Our target was a HicB-like antitoxin domain protein from Pseudomonadota, and the binder was a nanobody. The site lay across several target strands and their adjoining loops, with a helical stretch at one side.

The target sequence: MLYPVAIEMGDDEHAYGIIFPDLPNCFSAGDTLDEALNNAHEAAEMYLEDLAERQIPPPQASNLERLQMDPEYHGWSWAIIDVNIEPYCSVQQPQRDER

The starting nanobody: QVQLVETGGGLVQPGGSLRLSCTASGFTFDIFYERWVRQAPGKGLEWLSGIQVYSGITTYADSVKGRFTISRDNAKNTLYLQMNSLQPDDTAVYFCAALALRRRPGGGGYVFGEYWGQGTQVTVSS

Predicted structure:
């Protein structure tokens, strides 16, 4: 699934900060943009694994263009994190006795 | 240990102005994003404004754009909200909230925290 991430750009004195609009309380950072994005991918996997243990399926990804129009995110930089959600869906299969 | 303290709330007449302050103390983390959020009686949280601490980029909800101004004194670790043209439906508890980070000692990534103040009451009534 392609999750948008909002990025506060860093520099030599400040870390790059990353938030996931679709994954509440999922954060990442790095001393470079590449480090922050790699850390974001790992953070998302850990986040989805934690949700799966609580029987919560992966949240749907928002449309990037809609997020970019949201006033809260004006002036943020953007990337897309491709996360394989399949391990976190199959762990949370419905109960056999549905009815 | 880590605290955000809002001040500057109070009772004001319609059309009046208030300036809220939020002072951060006890932080060993770097605040990178700060925002103002309010909660009107019987309602949910409403995001009002945010500031990227390093870049100084500010954002506003449509409901307050042009009336409210967010600013930050990074040396004092203090966030401000200047509120002008206040109306009765601006009555709420106003919170500041911060996202902070710190590199883990010995490597292995970052530690994150989201911190909230206790809130300050703003009442707009004649």
């Amino acid at each position: 699934m392609l999750y948008p991430v909002a990025i506060e750009m860093g520099d030599d004195e400040h870390a790059y900060g990353i938030i996931f609009p679709d994954l509440p309380n999922c954060f990442s950072a790095g001393d470079t943009l590449d480090e922050a994005l790699n850390n974001a991918h790992e953070a998302a996997e850990m986040y989805l694994e934690d949700l799966a243990e609580r029987q919560i399926p992966p949240p749907q990804a928002s449309n990037l263009e809609r997020l970019q129009m949201d006033p809260e995110y004006h002036g943020w930089s953007w990337a897309i994190i491709d996360v394989n959600i399949e391990p976190y869906c199959s762990v949370q299969q419905p109960q056999r006795d549905e009815r | 240990q880590v605290q955000l303290v809002e001040t500057g709330g109070g009772l004001v007449q319609p059309g009046g102005s208030l300036r809220l302050s939020c002072t951060a103390s006890g932080f060993t983390f770097d605040i990178f994003y700060e925002r103002w959020v309010r909660q009107a009686p019987g309602k949910g949280l409403e995001w009002l404004s945010g500031i990227q601490v390093y870049s100084g980029i500010t954002t506003y909800a449509d409901s307050v754009k042009g009336r409210f101004t967010i600013s930050r004194d990074n040396a004092k670790n203090t966030l401000y909200l200047q509120m002008n043209s206040l109306q009765p439906d601006d009555t709420a508890v106003y919170f500041c909230a911060a996202l902070a980070l710190r590199r883990r000692p010995g490597g292995g990534g970052y530690v994150f925290g989201e911190y909230w103040g206790q809130g300050t009451q703003v009442t707009v009534s004649s």

All structures and outcomes here were computed by a model rather than measured, so real binding may differ. Numbering runs sequentially along each chain, without an antibody scheme.

At the start, the nanobody's CDR1 touched target G17 and W76, its CDR2 reached E8, H14 and the stretch from E72 to W76, and its CDR3 covered F27 through D31. Framework residue W47 rested on target P71 and E72. A script chose the mutations, building each candidate on the best design so far, against which it was then judged.

The first candidate carried Y33M, F112Y and E114T. Binder Y33 had rested on target W76, F112 had lain along F27, S28 and A29, and E114 had grazed N25. The set was predicted to be strongly deleterious. The model could not place the nanobody reliably, leaving no contacts to explain why.

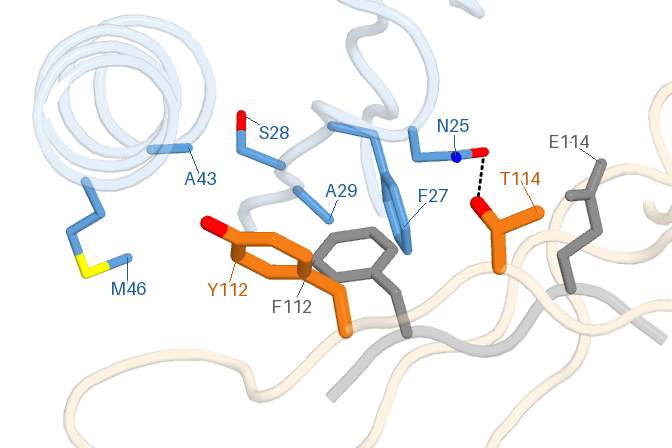
F112Y and E114T near target N25, F27, S28 and A29, with old side chains gray, new ones orange and target residues blue. Throughout, dashed lines are the polar contacts of just the one model drawn; the discussion ignores those that don't recur across predictions.

Next came L99I, L101A and R103Y, all in CDR3. L99 had touched target I19 and F27, L101 had touched A15, and R103 had formed a salt bridge with D31. This candidate was predicted to be about neutral and was set aside. I99 kept both partners, A101 only brushed target A29, and Y103 lost the salt bridge. New hydrogen bonds from binder Y33 and T59 to target E72 may have compensated.

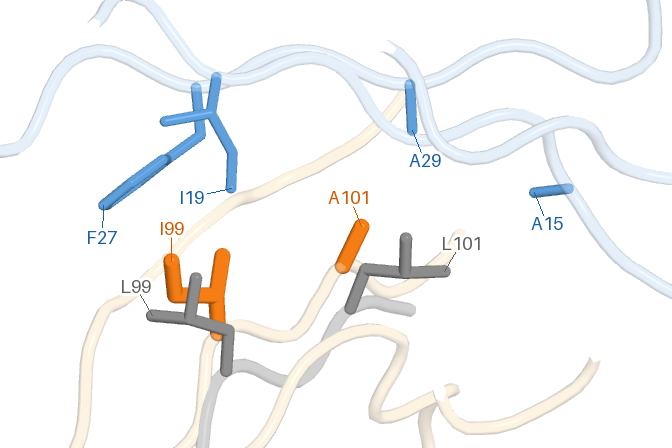
L99I and L101A beside target A15, I19, F27 and A29.

Y33F, Q52N and Y54G followed. Y33 and Q52 had shared target W76, Q52 had also touched E8 and hydrogen-bonded to the G75 backbone, and Y54 had contacted E8 and H14. These mutations were expected to hurt. No dependable pose emerged, although trimming three side chains plausibly removed useful packing and polar groups.

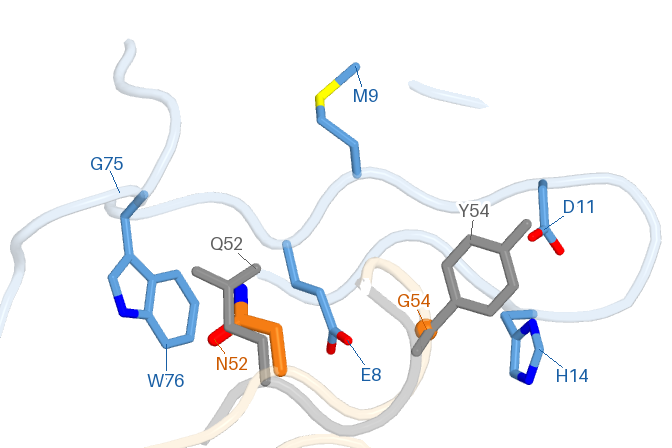
Q52N and Y54G near target E8, H14, G75 and W76.

Another candidate combined Y33M, V53L and T59I. Y33 had leaned on target W76, the V53 backbone had hydrogen-bonded to E8, and T59 had sat against E72 and H74. It was far less likely to bind, by the model. With its placement uncertain, no single mutation could be blamed.

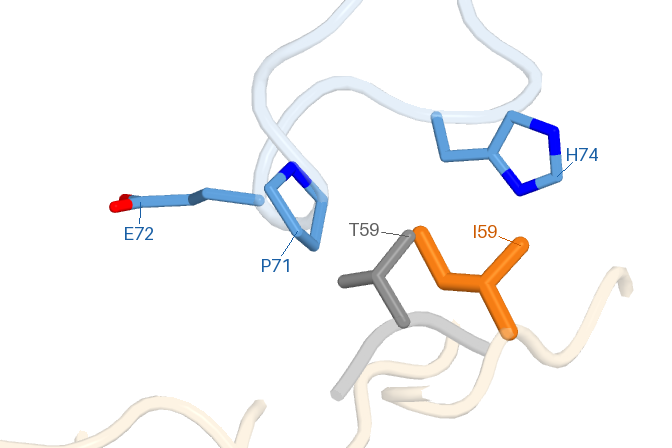
T59I beside target P71, E72 and H74.

Y33S, T59W and F112W then changed the residues that had met, respectively, target W76, the E72 and H74 pair, and the strand from F27 to A29. The result was computed to be highly unfavorable. Two bulky tryptophans may have been hard to accommodate, but there was no trustworthy pose to confirm that.

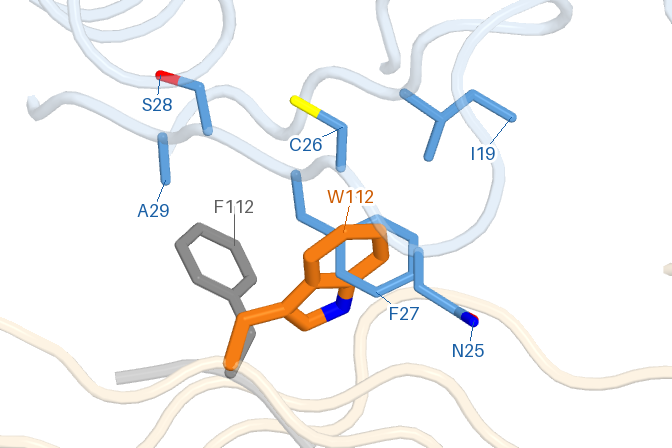
F112W, laid onto the earlier design's pose, near target I19, F27, S28 and A29.

The same three positions, with the same original partners, next received Y33M, T59V and F112Y. This too was expected to hurt greatly, and the binding geometry was unresolved. Every candidate containing M33 had fared badly, though always alongside other mutations. The starting nanobody remained the best design so far.

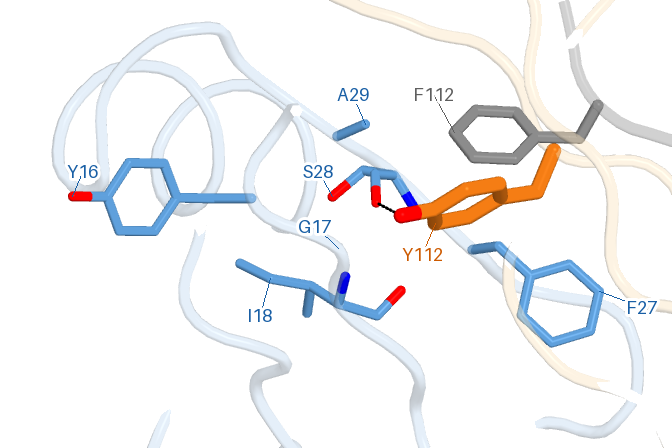
F112Y near target G17, F27, S28 and A29.

Then came Y33R, Y54H and R102K. Y33 had contacted target W76, Y54 had touched H14 and bonded through its backbone to E8, and R102 had had no regular partner. The combination was predicted to be beneficial and became the best design so far.

R33 now formed a salt bridge with target E72, lay against I19 and hydrogen-bonded through its backbone to E8. H54 kept only the H14 contact, and K102 stayed free. Nearby, binder D30 bonded to the target A15 backbone and F32 gained E8 and A15, while Q52 lost its bond to G75 and CDR3 released A15. Arginine probably suited this spot because its hydrocarbon stem could meet isoleucine while its charged tip reached glutamate, though its contribution was not isolated.

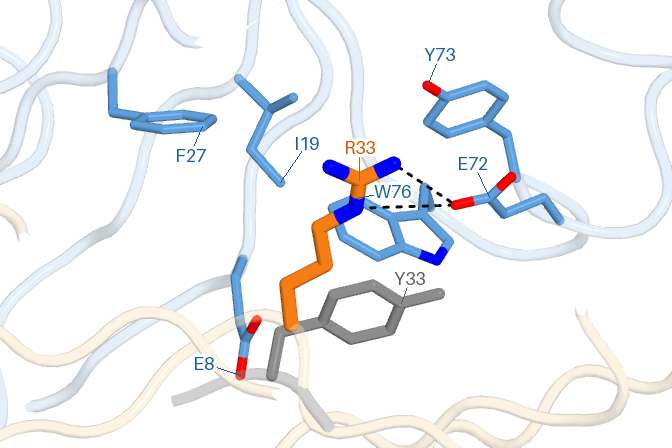
Y33R among target E8, I19, E72 and W76.

On that background came F32A, I57H and F112V. F32 had covered target E8 and A15 through G17, I57 had touched G75, and F112 had lined F27 through A29. The candidate was computed to be unfavorable. A32 retained only E8 and H57 disengaged, while V112 kept its partners. The nanobody shifted, with R33 leaving target I19 and E72 for a salt bridge to E8, and binder R35 taking over E72. Losing the F32 ring or the I57 contact may have allowed that slide.

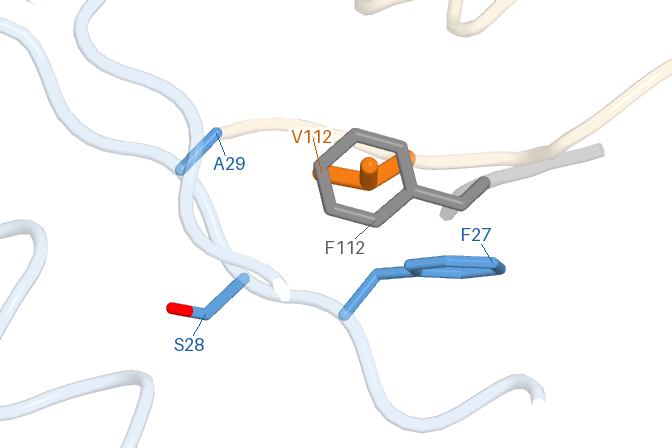
F112V against target F27, S28 and A29.

The next candidate carried F32H, H54Y and L99W. F32 had occupied the patch around target A15, H54 had touched H14, and L99 had touched F27. It was less likely to bind, by the model. Y54 and W99 kept those partners. H32 hydrogen-bonded to target E8 and the A15 backbone but no longer covered Y16 and G17, suggesting that added polar bonds did not replace phenylalanine's broad packing.

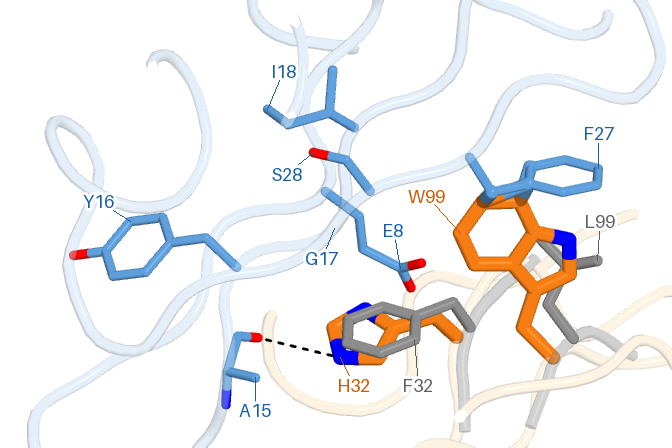
F32H and L99W near target E8, A15, Y16, G17 and F27.

Q52Y, H54R and L99I altered the residues resting on target E8, H14 and F27, respectively. They were predicted to be severely deleterious, and the model found no convincing arrangement. Since I99 had appeared in a neutral candidate, the two CDR2 mutations seemed the likelier cause.

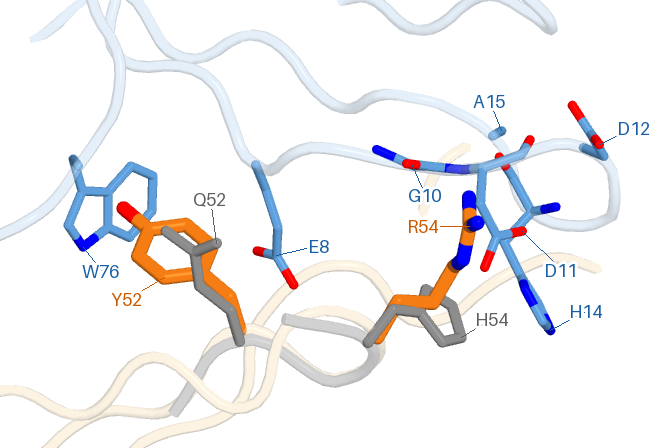
H54R and Q52Y, laid onto the earlier design's pose, near target E8, H14 and W76.

D30S was then joined by two reversions, R33Y and H54Y. D30 had bonded to the target A15 backbone, R33 had engaged E8, I19 and E72, and H54 had met H14. The set was expected to hurt. S30 made no lasting contact, Y33 returned to target W76, and binder F32 lost much of its packing, although Y54 regained its backbone bond to E8. This suggested that D30, F32 and R33 worked together to seat CDR1.

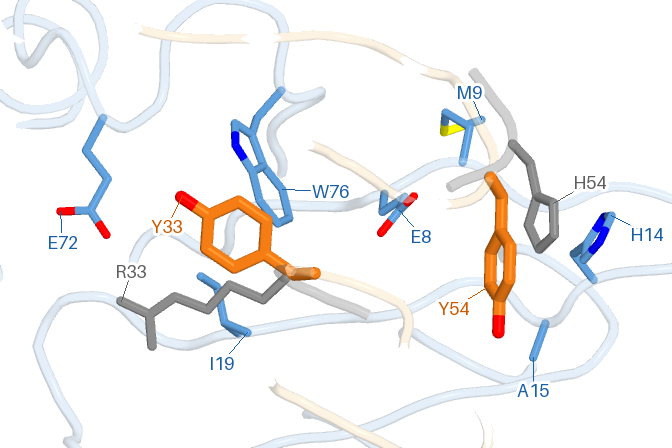
R33Y and H54Y near target E8, H14, I19, E72 and W76.

G108S, G109L and V111I changed three CDR3 residues that had made no consistent contact with the target. This candidate was computed to be favorable and became the best design so far. L109 settled against target G30 and D31, and I111 against F27 and S28, which binder F112 gave up. S108 remained free. The larger aliphatic side chains probably fitted well because this strand's small residues left room for close packing.

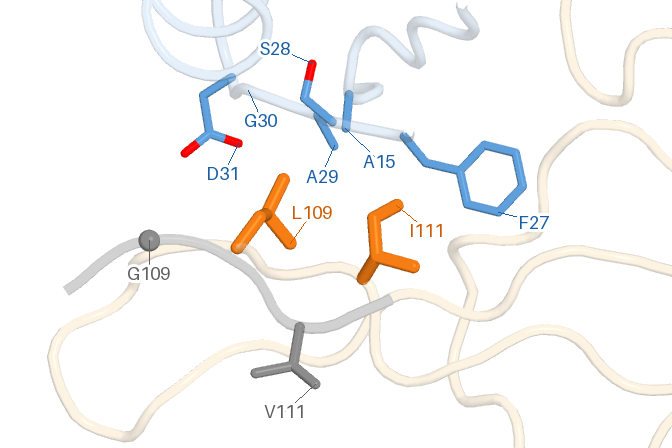
G109L and V111I along target F27 through D31, with the old binder laid onto the new pose.

From there, Q52K, H54Y and L101P replaced residues that had touched target E8, H14 and A29, respectively. The candidate was much less likely to bind, by the model. Lysine near a glutamate might have looked attractive, but no credible pose supported such a pairing.

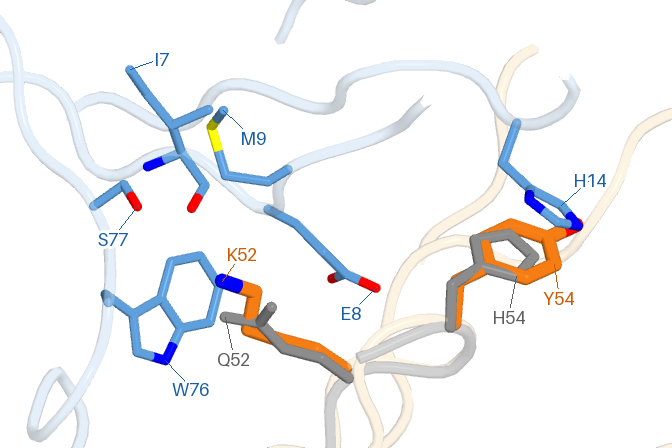
Q52K and H54Y, laid onto the earlier design's pose, near target E8, H14 and W76.

R33Y, H54R and L109G came next. R33 had engaged target E8, I19 and E72, H54 had rested on H14, and L109 had covered G30 and D31. The mutations were computed to be strongly unfavorable. The nanobody's position became uncertain, plausibly because a salt bridge and a packing contact were removed together.

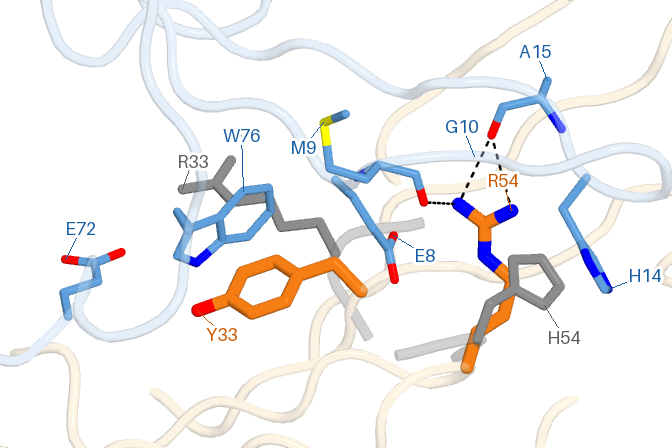
H54R and R33Y near target E8, H14, E72 and W76.

Another candidate brought Q52R, H54N and G107Y. Q52 had lain against target E8 and H54 against H14, while G107 had just skimmed D31. It was expected to hurt badly and gave no reliable contacts to inspect. Every candidate replacing Q52 had lost ground, hinting that glutamine's length and neutral amide mattered, although each had also changed position 54.

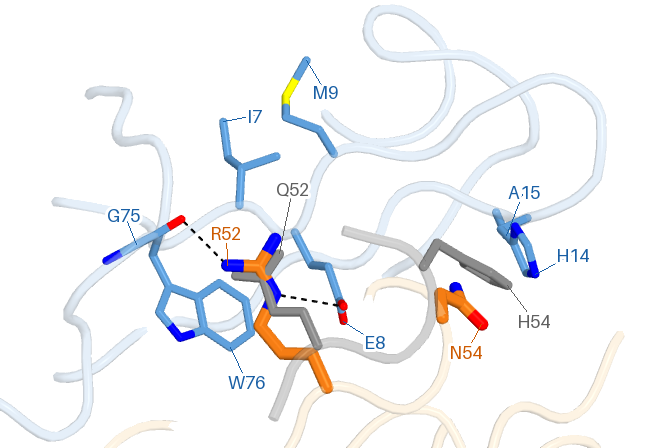
Q52R and H54N near target E8, H14, G75 and W76.

H54Y, L101P and F112A were then combined. H54 had touched target H14, L101 had touched A29, and F112 no longer had a steady partner. This candidate was predicted to be beneficial and became the best design so far. Y54 kept H14, P101 grazed A29 and A112 stayed clear, while binder E114 gained packing against target F27, and D30 against A15. Removing an idle ring may have let CDR3 settle. H54Y and L101P had fared very badly on the same background with Q52K, which pointed toward that lysine as the earlier problem, though a rescue by F112A remained possible.

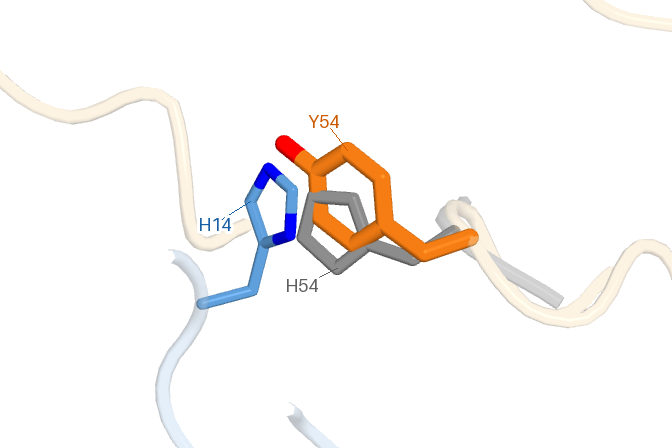
H54Y beside target H14.

That candidate was the best overall, with a confidently modelled interface, and was predicted to be far more likely to bind than the start. It carried Y33R, L101P, R102K, G108S, G109L, V111I and F112A, with position 54 back at tyrosine.

The final sequence: QVQLVETGGGLVQPGGSLRLSCTASGFTFDIFRERWVRQAPGKGLEWLSGIQVYSGITTYADSVKGRFTISRDNAKNTLYLQMNSLQPDDTAVYFCAALAPKRRPGGSLYIAGEYWGQGTQVTVSS

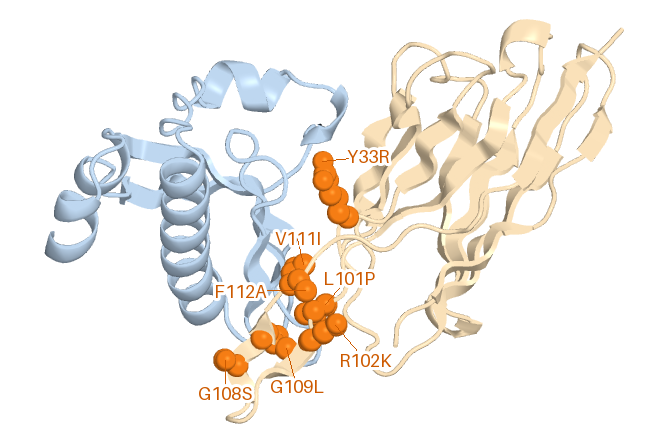
The whole final complex, with the target pale blue, the binder pale orange and side chains differing from the start as orange spheres.

So what did this target want from a binder? In CDR1, the predictions favored D30 bonding to the target A15 backbone, a broad nonpolar ring at 32, and arginine at 33 spanning target I19 and E72. In CDR2, they favored keeping Q52 and the V53 backbone against target E8, with tyrosine or histidine at 54 beside H14. Binder W47, I57 and T59 covered the stretch from target P71 to G75. In CDR3, they favored aliphatic side chains at 99, 109 and 111 along target F27 through G30, with R103 paired to D31 and no need for a ring at 112 once I111 was present.

The predictions argued against replacing Q52, making position 32 small or polar, and giving up R33. Because the mutations always came in groups, those warnings were firmer for the combinations tried than for any one residue.